User: How does a nanobody grip a mostly helical site where greasy leucines and alanines lie beside arginines and exposed backbone? The target is a FUSC family protein from an unclassified Streptomyces, possibly just one domain.

Target: MSARGLALGLGTSTIPELRAVMAQLAHASAWLLLGLPEHGGGRAMVALVAYVRDLLGPERRPAGATPAWERFAHIRLLATGLRRLAERCEEREAGRHP

Starting nanobody: EVQLVESGGGLVQAGGSLRLFCAASGFISNVFFDAWLRQAPGKRREWVALILNDDLTYYADSVKDRFTISRDNAKNTVSLQMNSLKPEDTAIYFCARIYGPGRRLWGQGTQVTVSS

Structure prediction before any mutation:
Amino acid sequence: MSARGLALGLGTSTIPELRAVMAQLAHASAWLLLGLPEHGGGRAMVALVAYVRDLLGPERRPAGATPAWERFAHIRLLATGLRRLAERCEEREAGRHP
Amino acid sequence: EVQLVESGGGLVQAGGSLRLFCAASGFISNVFFDAWLRQAPGKRREWVALILNDDLTYYADSVKDRFTISRDNAKNTVSLQMNSLKPEDTAIYFCARIYGPGRRLWGQGTQVTVSS
């Protein structure tokens, strides 16, 4: 299977579709960050927040010329980071006495 | 203590425009983003617009192309220009700021009412 064939599989989503998913993840990131416990969190929480902030920042964020396969890879990283952040939020809530 | 204060809300007819302002009472370093959210009567609070510290913006689909979020760092304000308003836009609008893990500010909200 050629690299071009693999790129076509990754390119089943259009650039506008990938931008829309990115916007949804940016909103999800904001929502999770607004819902975190006040006055910080554990070291792992702080590291995850920094990672998500970095992925959304100008150095890691896709630019106008970024190809679809790279946008898709970035989306997967951000989605994974948000999943881990959400799991940490659930763990902290589960550890709280009712 | 630093506070966010919304202003600019009010009553407007459908198709009209309003501009909301969110002023911070003091300096906060390391701001990650500012946002506008809204809550209609009997509904959950929802996202409207988001602006990151490098001025990249994101919008909810329901307001895209009608609303514009912007920031004025010199005045320490964030604003929301709302055009082509619909009755469905009626809500209390809140601004929020994130500046670190568990570091956030909320405004008290400003009422926007769009009459048909």
């Amino acid at each position: 299977m050629s690299a071009r064939g693999l790129a076509l599989g990754l390119g089943t989503s259009t650039i506008p579709e990938l931008r829309a998913v990115m916007a949804q993840l940016a909103h999800a990131s904001a929502w999770l960050l607004l819902g975190l416990p006040e006055h910080g969190g554990g070291r792992a929480m702080v590291a995850l927040v920094a990672y998500v902030r970095d992925l959304l920042g100008p150095e890691r964020r896709p630019a106008g010329a970024t190809p679809a396969w790279e946008r898709f890879a970035h989306i997967r990283l951000l989605a994974t980071g948000l999943r881990r952040l959400a799991e940490r939020c659930e763990e902290r809530e589960a550890g709280r006495h009712p | 203590e630093v506070q966010l204060v919304e202003s600019g809300g009010g009553l407007v007819q459908a198709g009209g425009s309003l501009r909301l302002f969110c002023a911070a009472s003091g300096f906060i370093s390391n701001v990650f983003f500012d946002a506008w959210l809204r809550q209609a009567p009997g509904k959950r609070r929802e996202w409207v617009a988001l602006i990151l510290n490098d001025d990249l913006t994101y919008y909810a689909d329901s307001v895209k192309d009608r609303f514009t979020i912007s920031r004025d760092n010199a005045k320490n304000t964030v604003s929301l220009q709302m055009n082509s308003l619909k009755p469905e836009d009626t809500a209390i609008y809140f601004c929020a700021r994130i500046y670190g893990p568990g570091r956030r500010l909320w405004g008290q909200g400003t009422q926007v009412t769009v009459s048909s």

Expert: It has to cover the nonpolar surface without burying polar groups unpaired. At the start, the binder's framework residues Leu37, Trp47 and Trp106 gather around target Leu34, CDR2 lies along the helix bearing target Ala26 and His27, and CDR1 reaches target Arg53. Numbering is sequential along each chain. All structures and outcomes here are computer predictions, not measurements. Each variant is compared with the template, the best design so far.

User: What does I98L+R104K do in CDR3?

Expert: It ranks higher and becomes the template. Leu98 keeps isoleucine's contact with target Leu33 but leaves Leu34. Lys104, like arginine, lies against target Leu34 and hydrogen-bonds to the backbone of Leu34 and Leu36, and it adds a backbone hydrogen bond to Glu38. The binder's Gly100 and Pro101 gain backbone bonds to target Arg53. The loop may sit better, though neither change can be credited alone.

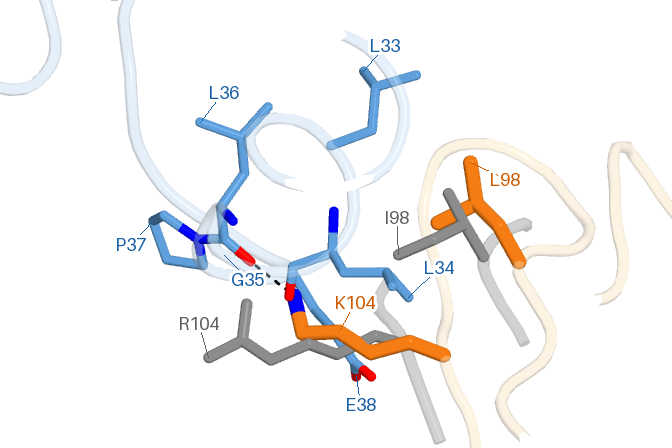
R104K and I98L beside target Leu33 through Glu38, with old side chains gray, new ones orange and target residues blue. Here and below, any dashes link polar atoms that lie close in one sampled model; the discussion ignores those that don't recur across predictions.

User: And D55G+Y58Q in CDR2?

Expert: That ranks far worse, with no reliable binding arrangement predicted. The binder's Asp55 has no stable contact, but Tyr58 covers target Met22, Ala23, Ala26 and His27. Smaller, polar glutamine probably replaces that broad ring poorly.

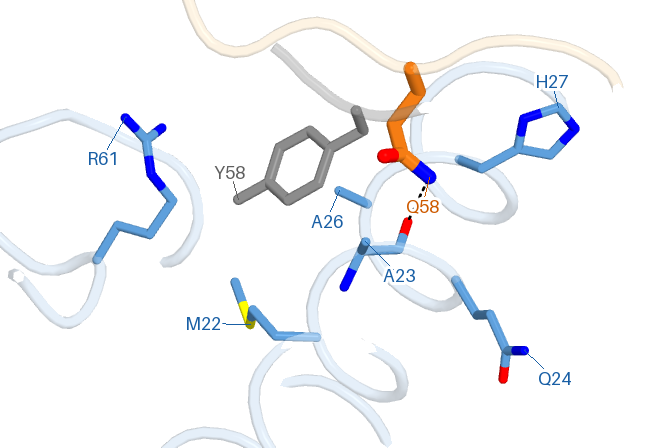
Y58Q near target Met22, Ala23, Ala26 and His27.

User: What if it is T57S+Y58Q?

Expert: Computed binding again goes far down, and the complex is uncertain. The binder's Thr57 makes no lasting contact, so suspicion falls on the shared loss of Tyr58, although serine could also loosen the strand.

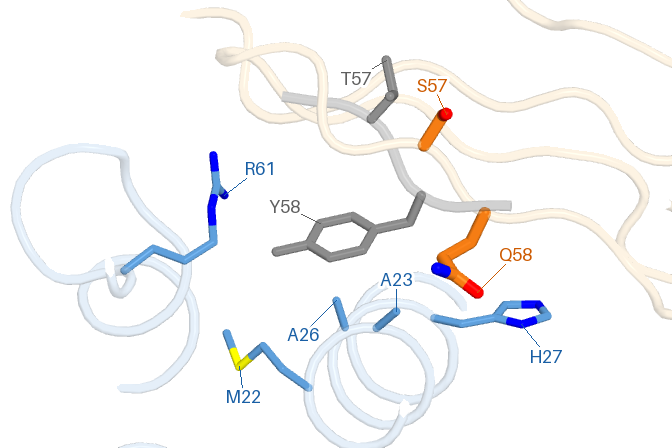
Y58Q and T57S near target Met22, Ala26 and His27.

User: How does L52Q+K104I fare?

Expert: It ranks much lower and has no dependable pose. In CDR2, Leu52 only grazes target Leu56 and Arg61. Lys104 bonds to the target backbone at Leu34 and Leu36, which isoleucine's side chain cannot do, making it the likelier loss.

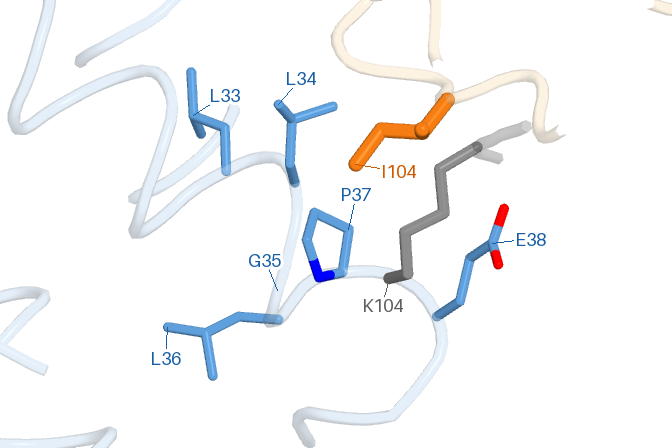
K104I beside target Leu34, Leu36 and Glu38.

User: What about A96W+G100I in CDR3?

Expert: The predicted effect is strongly negative, leaving the placement unresolved. The binder's Ala96 touches target Leu34, where tryptophan may not fit. Isoleucine could also restrict the backbone that Gly100 uses to bond with target Arg53.

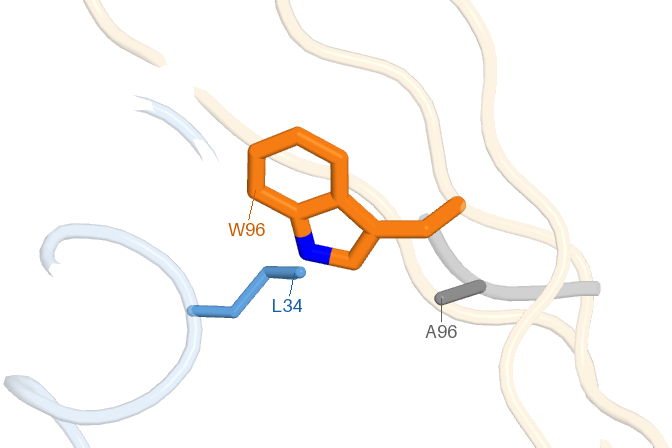
A96W beside target Leu34.

User: And F32I in CDR1 with N53S in CDR2?

Expert: The pair ranks far lower. Phe32 rests against target Arg53 and Leu56, while Ile32 reaches only Arg53, and the binder's Pro101 loses its bond to that arginine. Neither Asn53 nor Ser53 holds a target contact, so isoleucine's branched shape is the more likely problem.

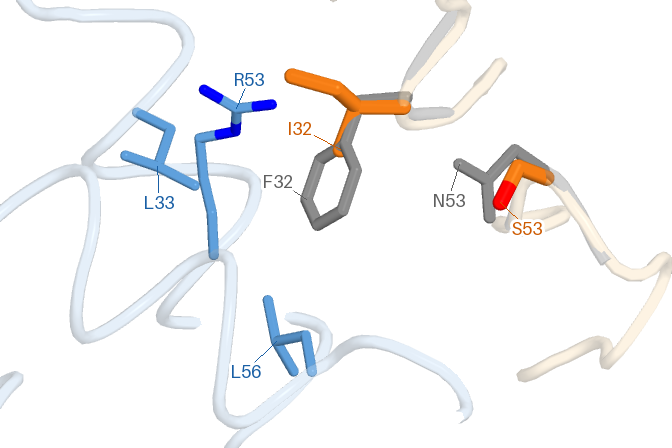
F32I and N53S, with target Leu33, Arg53 and Leu56.

User: What happens with F32E+A96P?

Expert: It is predicted to be very harmful, and no trustworthy complex emerges. Glutamate might pair with target Arg53, but it puts charge where Phe32 covers target Leu56. Proline may distort the strand that holds Ala96 against target Leu34.

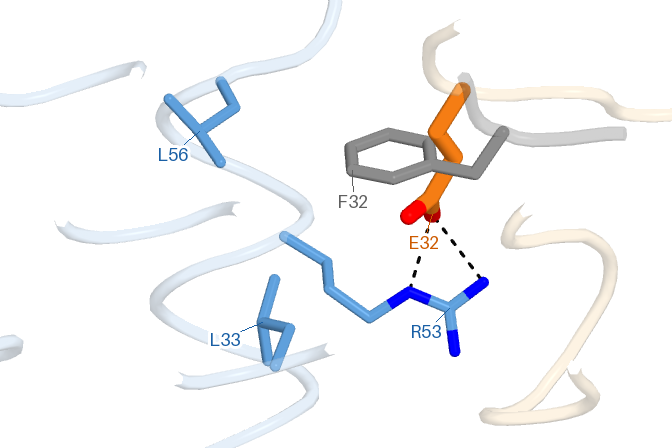
F32E near target Leu33, Arg53 and Leu56.

User: How about L52M+D54L+Y58Q, all in CDR2?

Expert: This ranks much worse. Met52 reaches target Ala26, and Phe32 picks up target Leu33, but Leu54 gives up aspartate's salt bridge to target Arg61. Gln58 hydrogen-bonds to target His27 while abandoning Met22, Ala23 and Ala26. The binder's Leu37 and Leu50 also lose target Trp31 and Ala26, respectively. The new bond apparently cannot repay these losses.

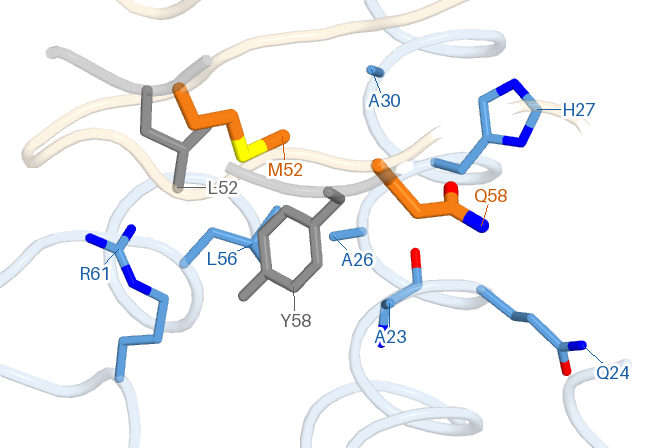
Y58Q and L52M near target Ala26, His27, Leu56 and Arg61.

User: What of N30S in CDR1 plus L52M+N53S?

Expert: Computed binding goes up, and all three enter the template. Binder positions 30 and 53 have no steady contact before or after. Leu52 brushes target Leu56 and Arg61, and Met52 brushes only Leu56. These contacts do not explain the gain.

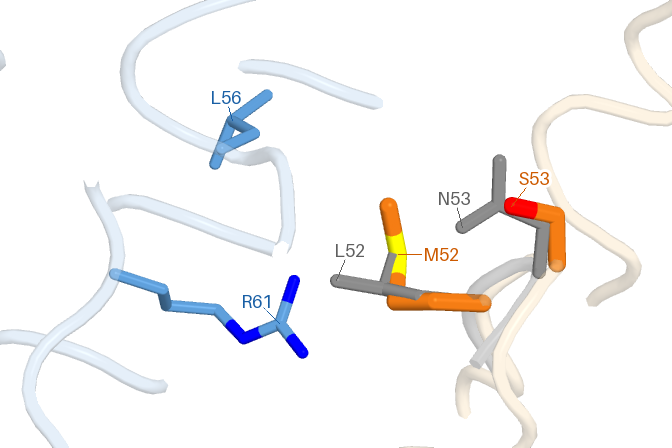
L52M and N53S, with target Leu56 and Arg61.

User: Where does Y58S+L98F+G100S land?

Expert: It ranks far lower. Ser58 only skims target Ala23 and His27, where tyrosine covers Met22, Ala23 and Ala26. Phe98 keeps target Leu33 and trades Leu34, which Leu98 touches in this template, for Arg53. Ser100 lacks glycine's bond to Arg53. The binder's Met52 and Leu56 gain contacts, but Phe32 loses target Leu56 and Lys104 its bond to target Glu38, so the damage seems widespread.

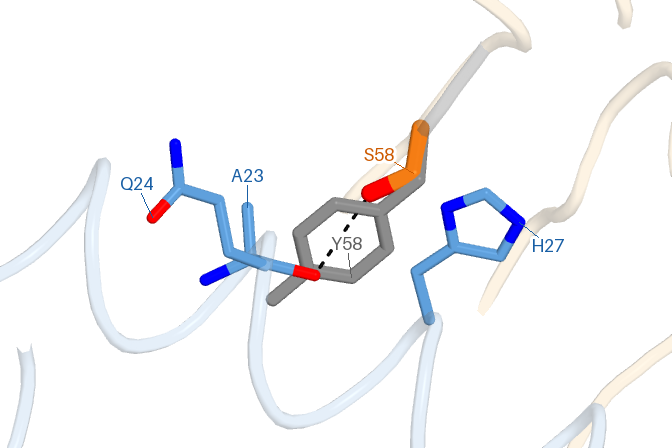
Y58S near target Ala23, Gln24 and His27, with the earlier binder laid onto the new pose.

User: And F32L+D54L?

Expert: It is predicted to be helpful, and both changes carry forward. Leu32 keeps phenylalanine's contacts with target Arg53 and Leu56. Leu54 drops the salt bridge to target Arg61 and finds no partner, so that bridge looks dispensable. Met52 now nestles against target Ala26 and Leu56 and forms a backbone hydrogen bond with Arg61. Meanwhile the binder's Leu56 leaves target Arg61, and Tyr58 leaves target Met22 and Ala23. CDR2 seems to resettle, though either change could drive the gain.

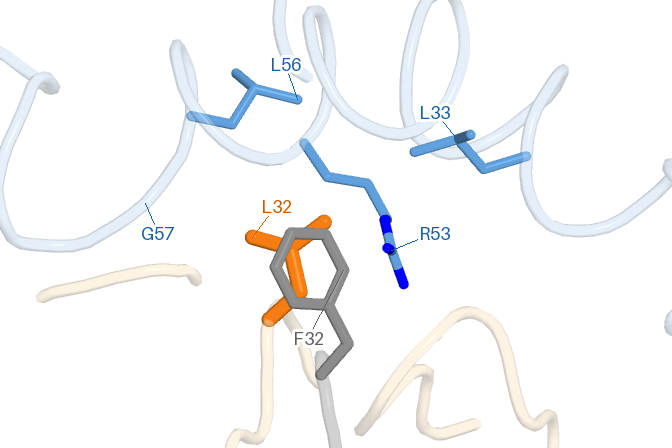
F32L beside target Leu33, Arg53, Leu56 and Gly57.

User: What does D55G+T57S do here?

Expert: It ranks much worse, without a credible pose. In this template, the binder's Asp55 touches target Ala63 and hydrogen-bonds to the backbone of Gly64, while Thr57 just brushes target Ala23. Glycine removes Asp55's side chain, and both changes may make CDR2 floppier.

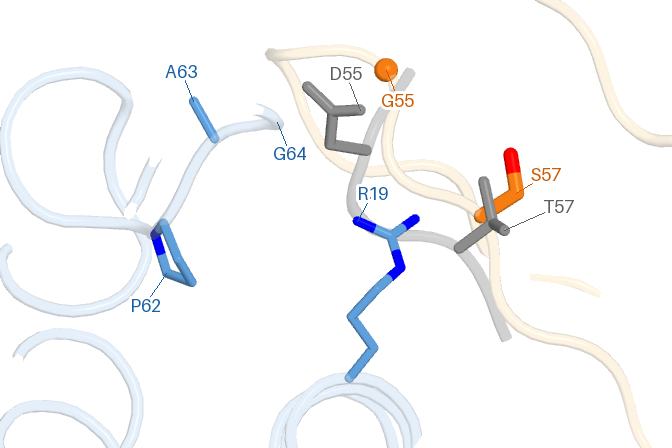
D55G and T57S with target Arg19, Ala63 and Gly64, the variant laid onto the template's pose.

User: And L32V+T57S+Y58Q?

Expert: The predicted effect is heavily negative, and the docking is uncertain. Valine may be too short to span target Arg53 and Leu56 as Leu32 does. The variant also removes Tyr58's ring from target His27 and trims Thr57, so the blame cannot be assigned.

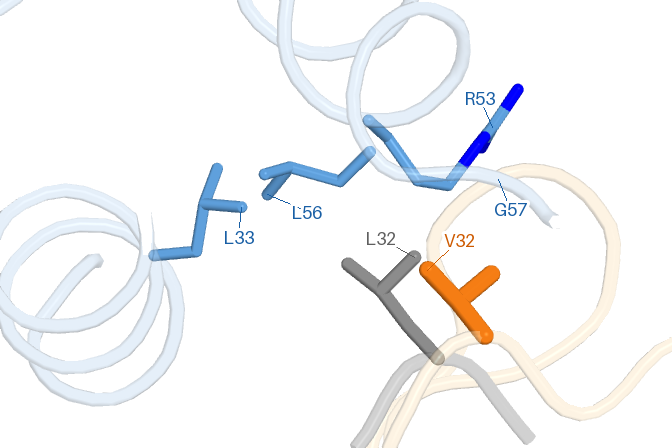
L32V near target Leu33, Arg53 and Leu56.

User: How does V31T+D55G+Y58Q compare?

Expert: It ranks far lower, with no settled complex. Val31 in CDR1 has no persistent target contact. Losing Asp55's hold on target Ala63 and Gly64 together with Tyr58's on His27 seems the better explanation.

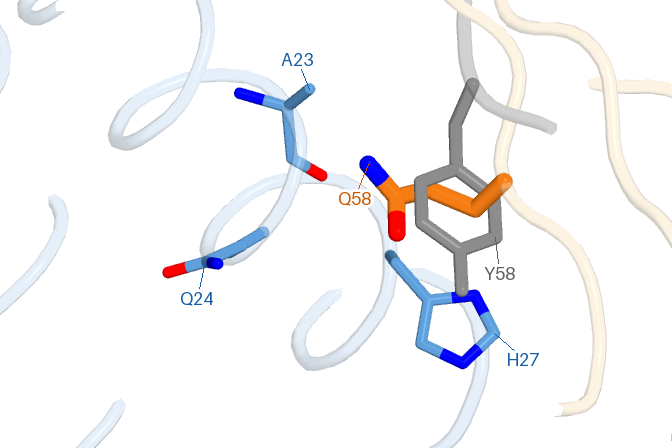
Y58Q beside target Ala23, Gln24 and His27.

User: What about Y58A+K104F?

Expert: Computed binding goes sharply down, and no pose is convincing. Alanine removes the ring lying against target His27. Phenylalanine could cover target Leu34, but it cannot replace lysine's hydrogen bonding to the nearby backbone. Either loss could matter.

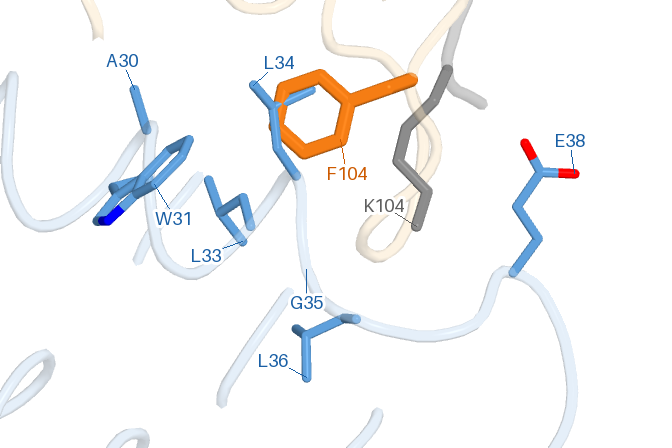
K104F near target Leu34, Leu36 and Glu38, the variant laid onto the template's pose.

User: And L56T+T57S in CDR2?

Expert: That is predicted to be very harmful, with the binder's position left in doubt. Its Leu56 covers target Met22 and Ala26, a greasy patch that probably suits short, polar threonine less well. Thr57 offers little direct contact to lose.

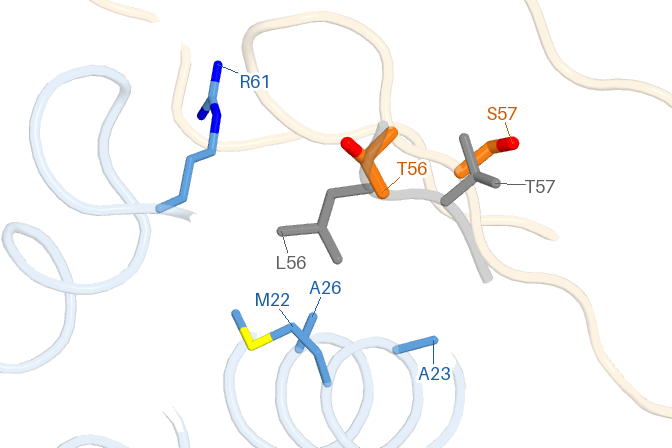
L56T and T57S near target Met22, Ala23 and Ala26, the variant laid onto the template's pose.

User: What comes of Y58Q with P101S in CDR3?

Expert: It ranks far worse. Yet Gln58 still touches target His27, and Ser101 keeps proline's backbone bond to target Arg53. The binder's Asp55 swaps its bond to target Gly64 for a salt bridge with Arg19, and its Leu56 slides from target Ala26 to Ala23. Shifted CDR2 packing or lost proline rigidity may contribute, but the contacts hardly explain so large a drop.

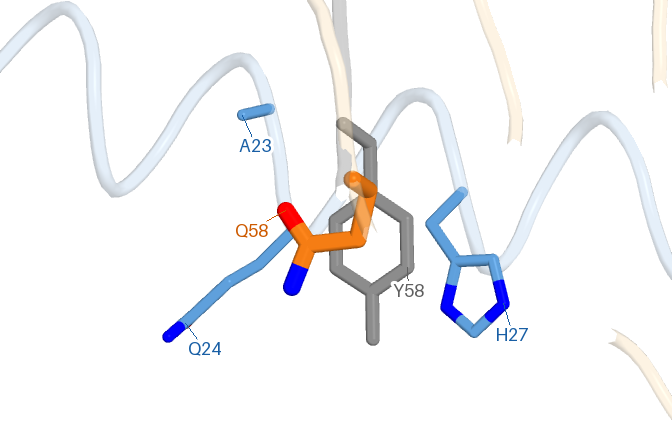
Y58Q with target Ala23, Gln24 and His27.

User: How about F33I in CDR1 with L56F?

Expert: The pair ranks much lower and yields no reliable complex. The binder's Phe33 bridges target Ala30 and Leu34, and its Leu56 fits against target Met22 and Ala26. Both stay hydrophobic, so shape is the likely issue: isoleucine may leave a gap, or phenylalanine may crowd the helix.

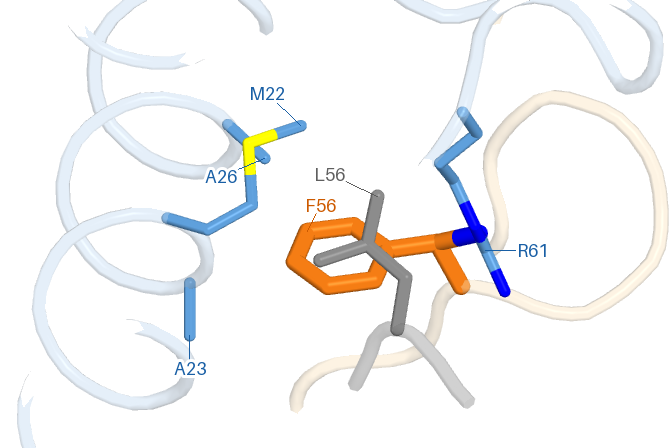
L56F near target Met22, Ala23, Ala26 and Arg61.

User: And D55G+L56T+Y58Q?

Expert: Computed binding goes far down, and the arrangement is unresolved. The changes replace the side chains meeting target Ala63 and Gly64, Met22 and Ala26, and His27, probably undoing much of CDR2's grip.

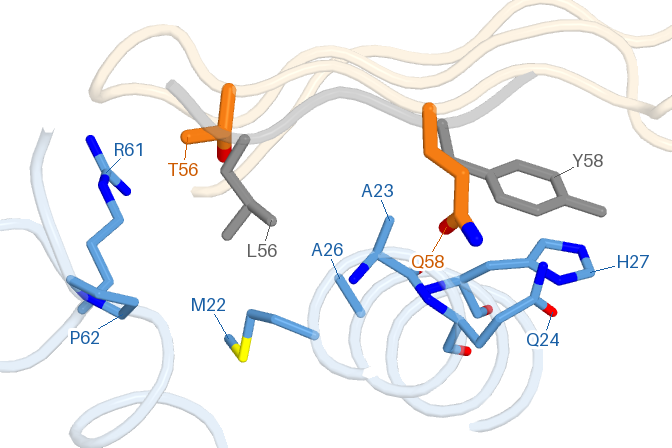
L56T and Y58Q near target Met22, Ala26 and His27, the variant laid onto the template's pose.

User: Which design is best overall?

Expert: The template carrying N30S+F32L+L52M+N53S+D54L+I98L+R104K. It ranks far higher than the start, and its predicted interface is moderately confident.

Final nanobody: EVQLVESGGGLVQAGGSLRLFCAASGFISSVLFDAWLRQAPGKRREWVALIMSLDLTYYADSVKDRFTISRDNAKNTVSLQMNSLKPEDTAIYFCARLYGPGRKLWGQGTQVTVSS

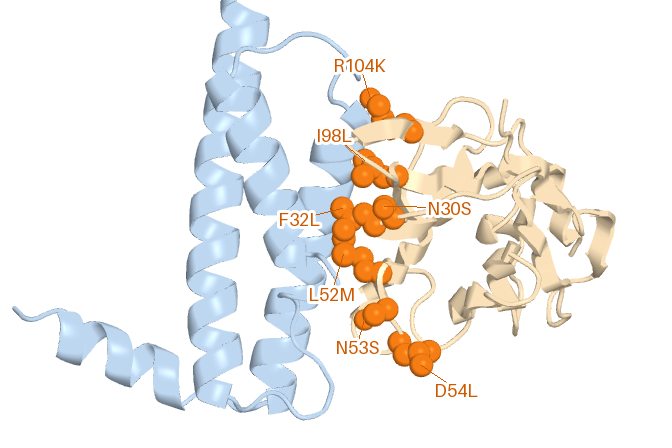
The whole final complex, with the target pale blue, the binder pale orange and side chains that differ from the start as orange spheres.

User: So what does this target want from a binder?

Expert: The predictions favor a close-fitting hydrophobic face with hydrogen bonds at its edges. The binder's Phe33, Leu37, Trp47, Leu50, Ala96, Leu98 and Trp106 cover the stretch from target Ala26 to Leu34. Position 32 suits leucine or phenylalanine against target Arg53 and Leu56. In CDR2, the favored set is Met52 and Leu56 at target Ala26, aromatic Tyr58 at His27, and Asp55 at the Gly64 backbone. In CDR3, it is lysine or arginine at 104 for the target backbone at Leu34 and Leu36, with Gly100 and Pro101 offering backbone to target Arg53. A salt bridge from position 54 appears unnecessary.

The predictions disfavor variants with small or polar replacements for Tyr58, hydrophobic residues at 104, tryptophan or proline at 96, isoleucine, valine or glutamate at 32, or trimmed side chains at 55 to 57. Since every variant combines changes, each single-position preference remains an inference.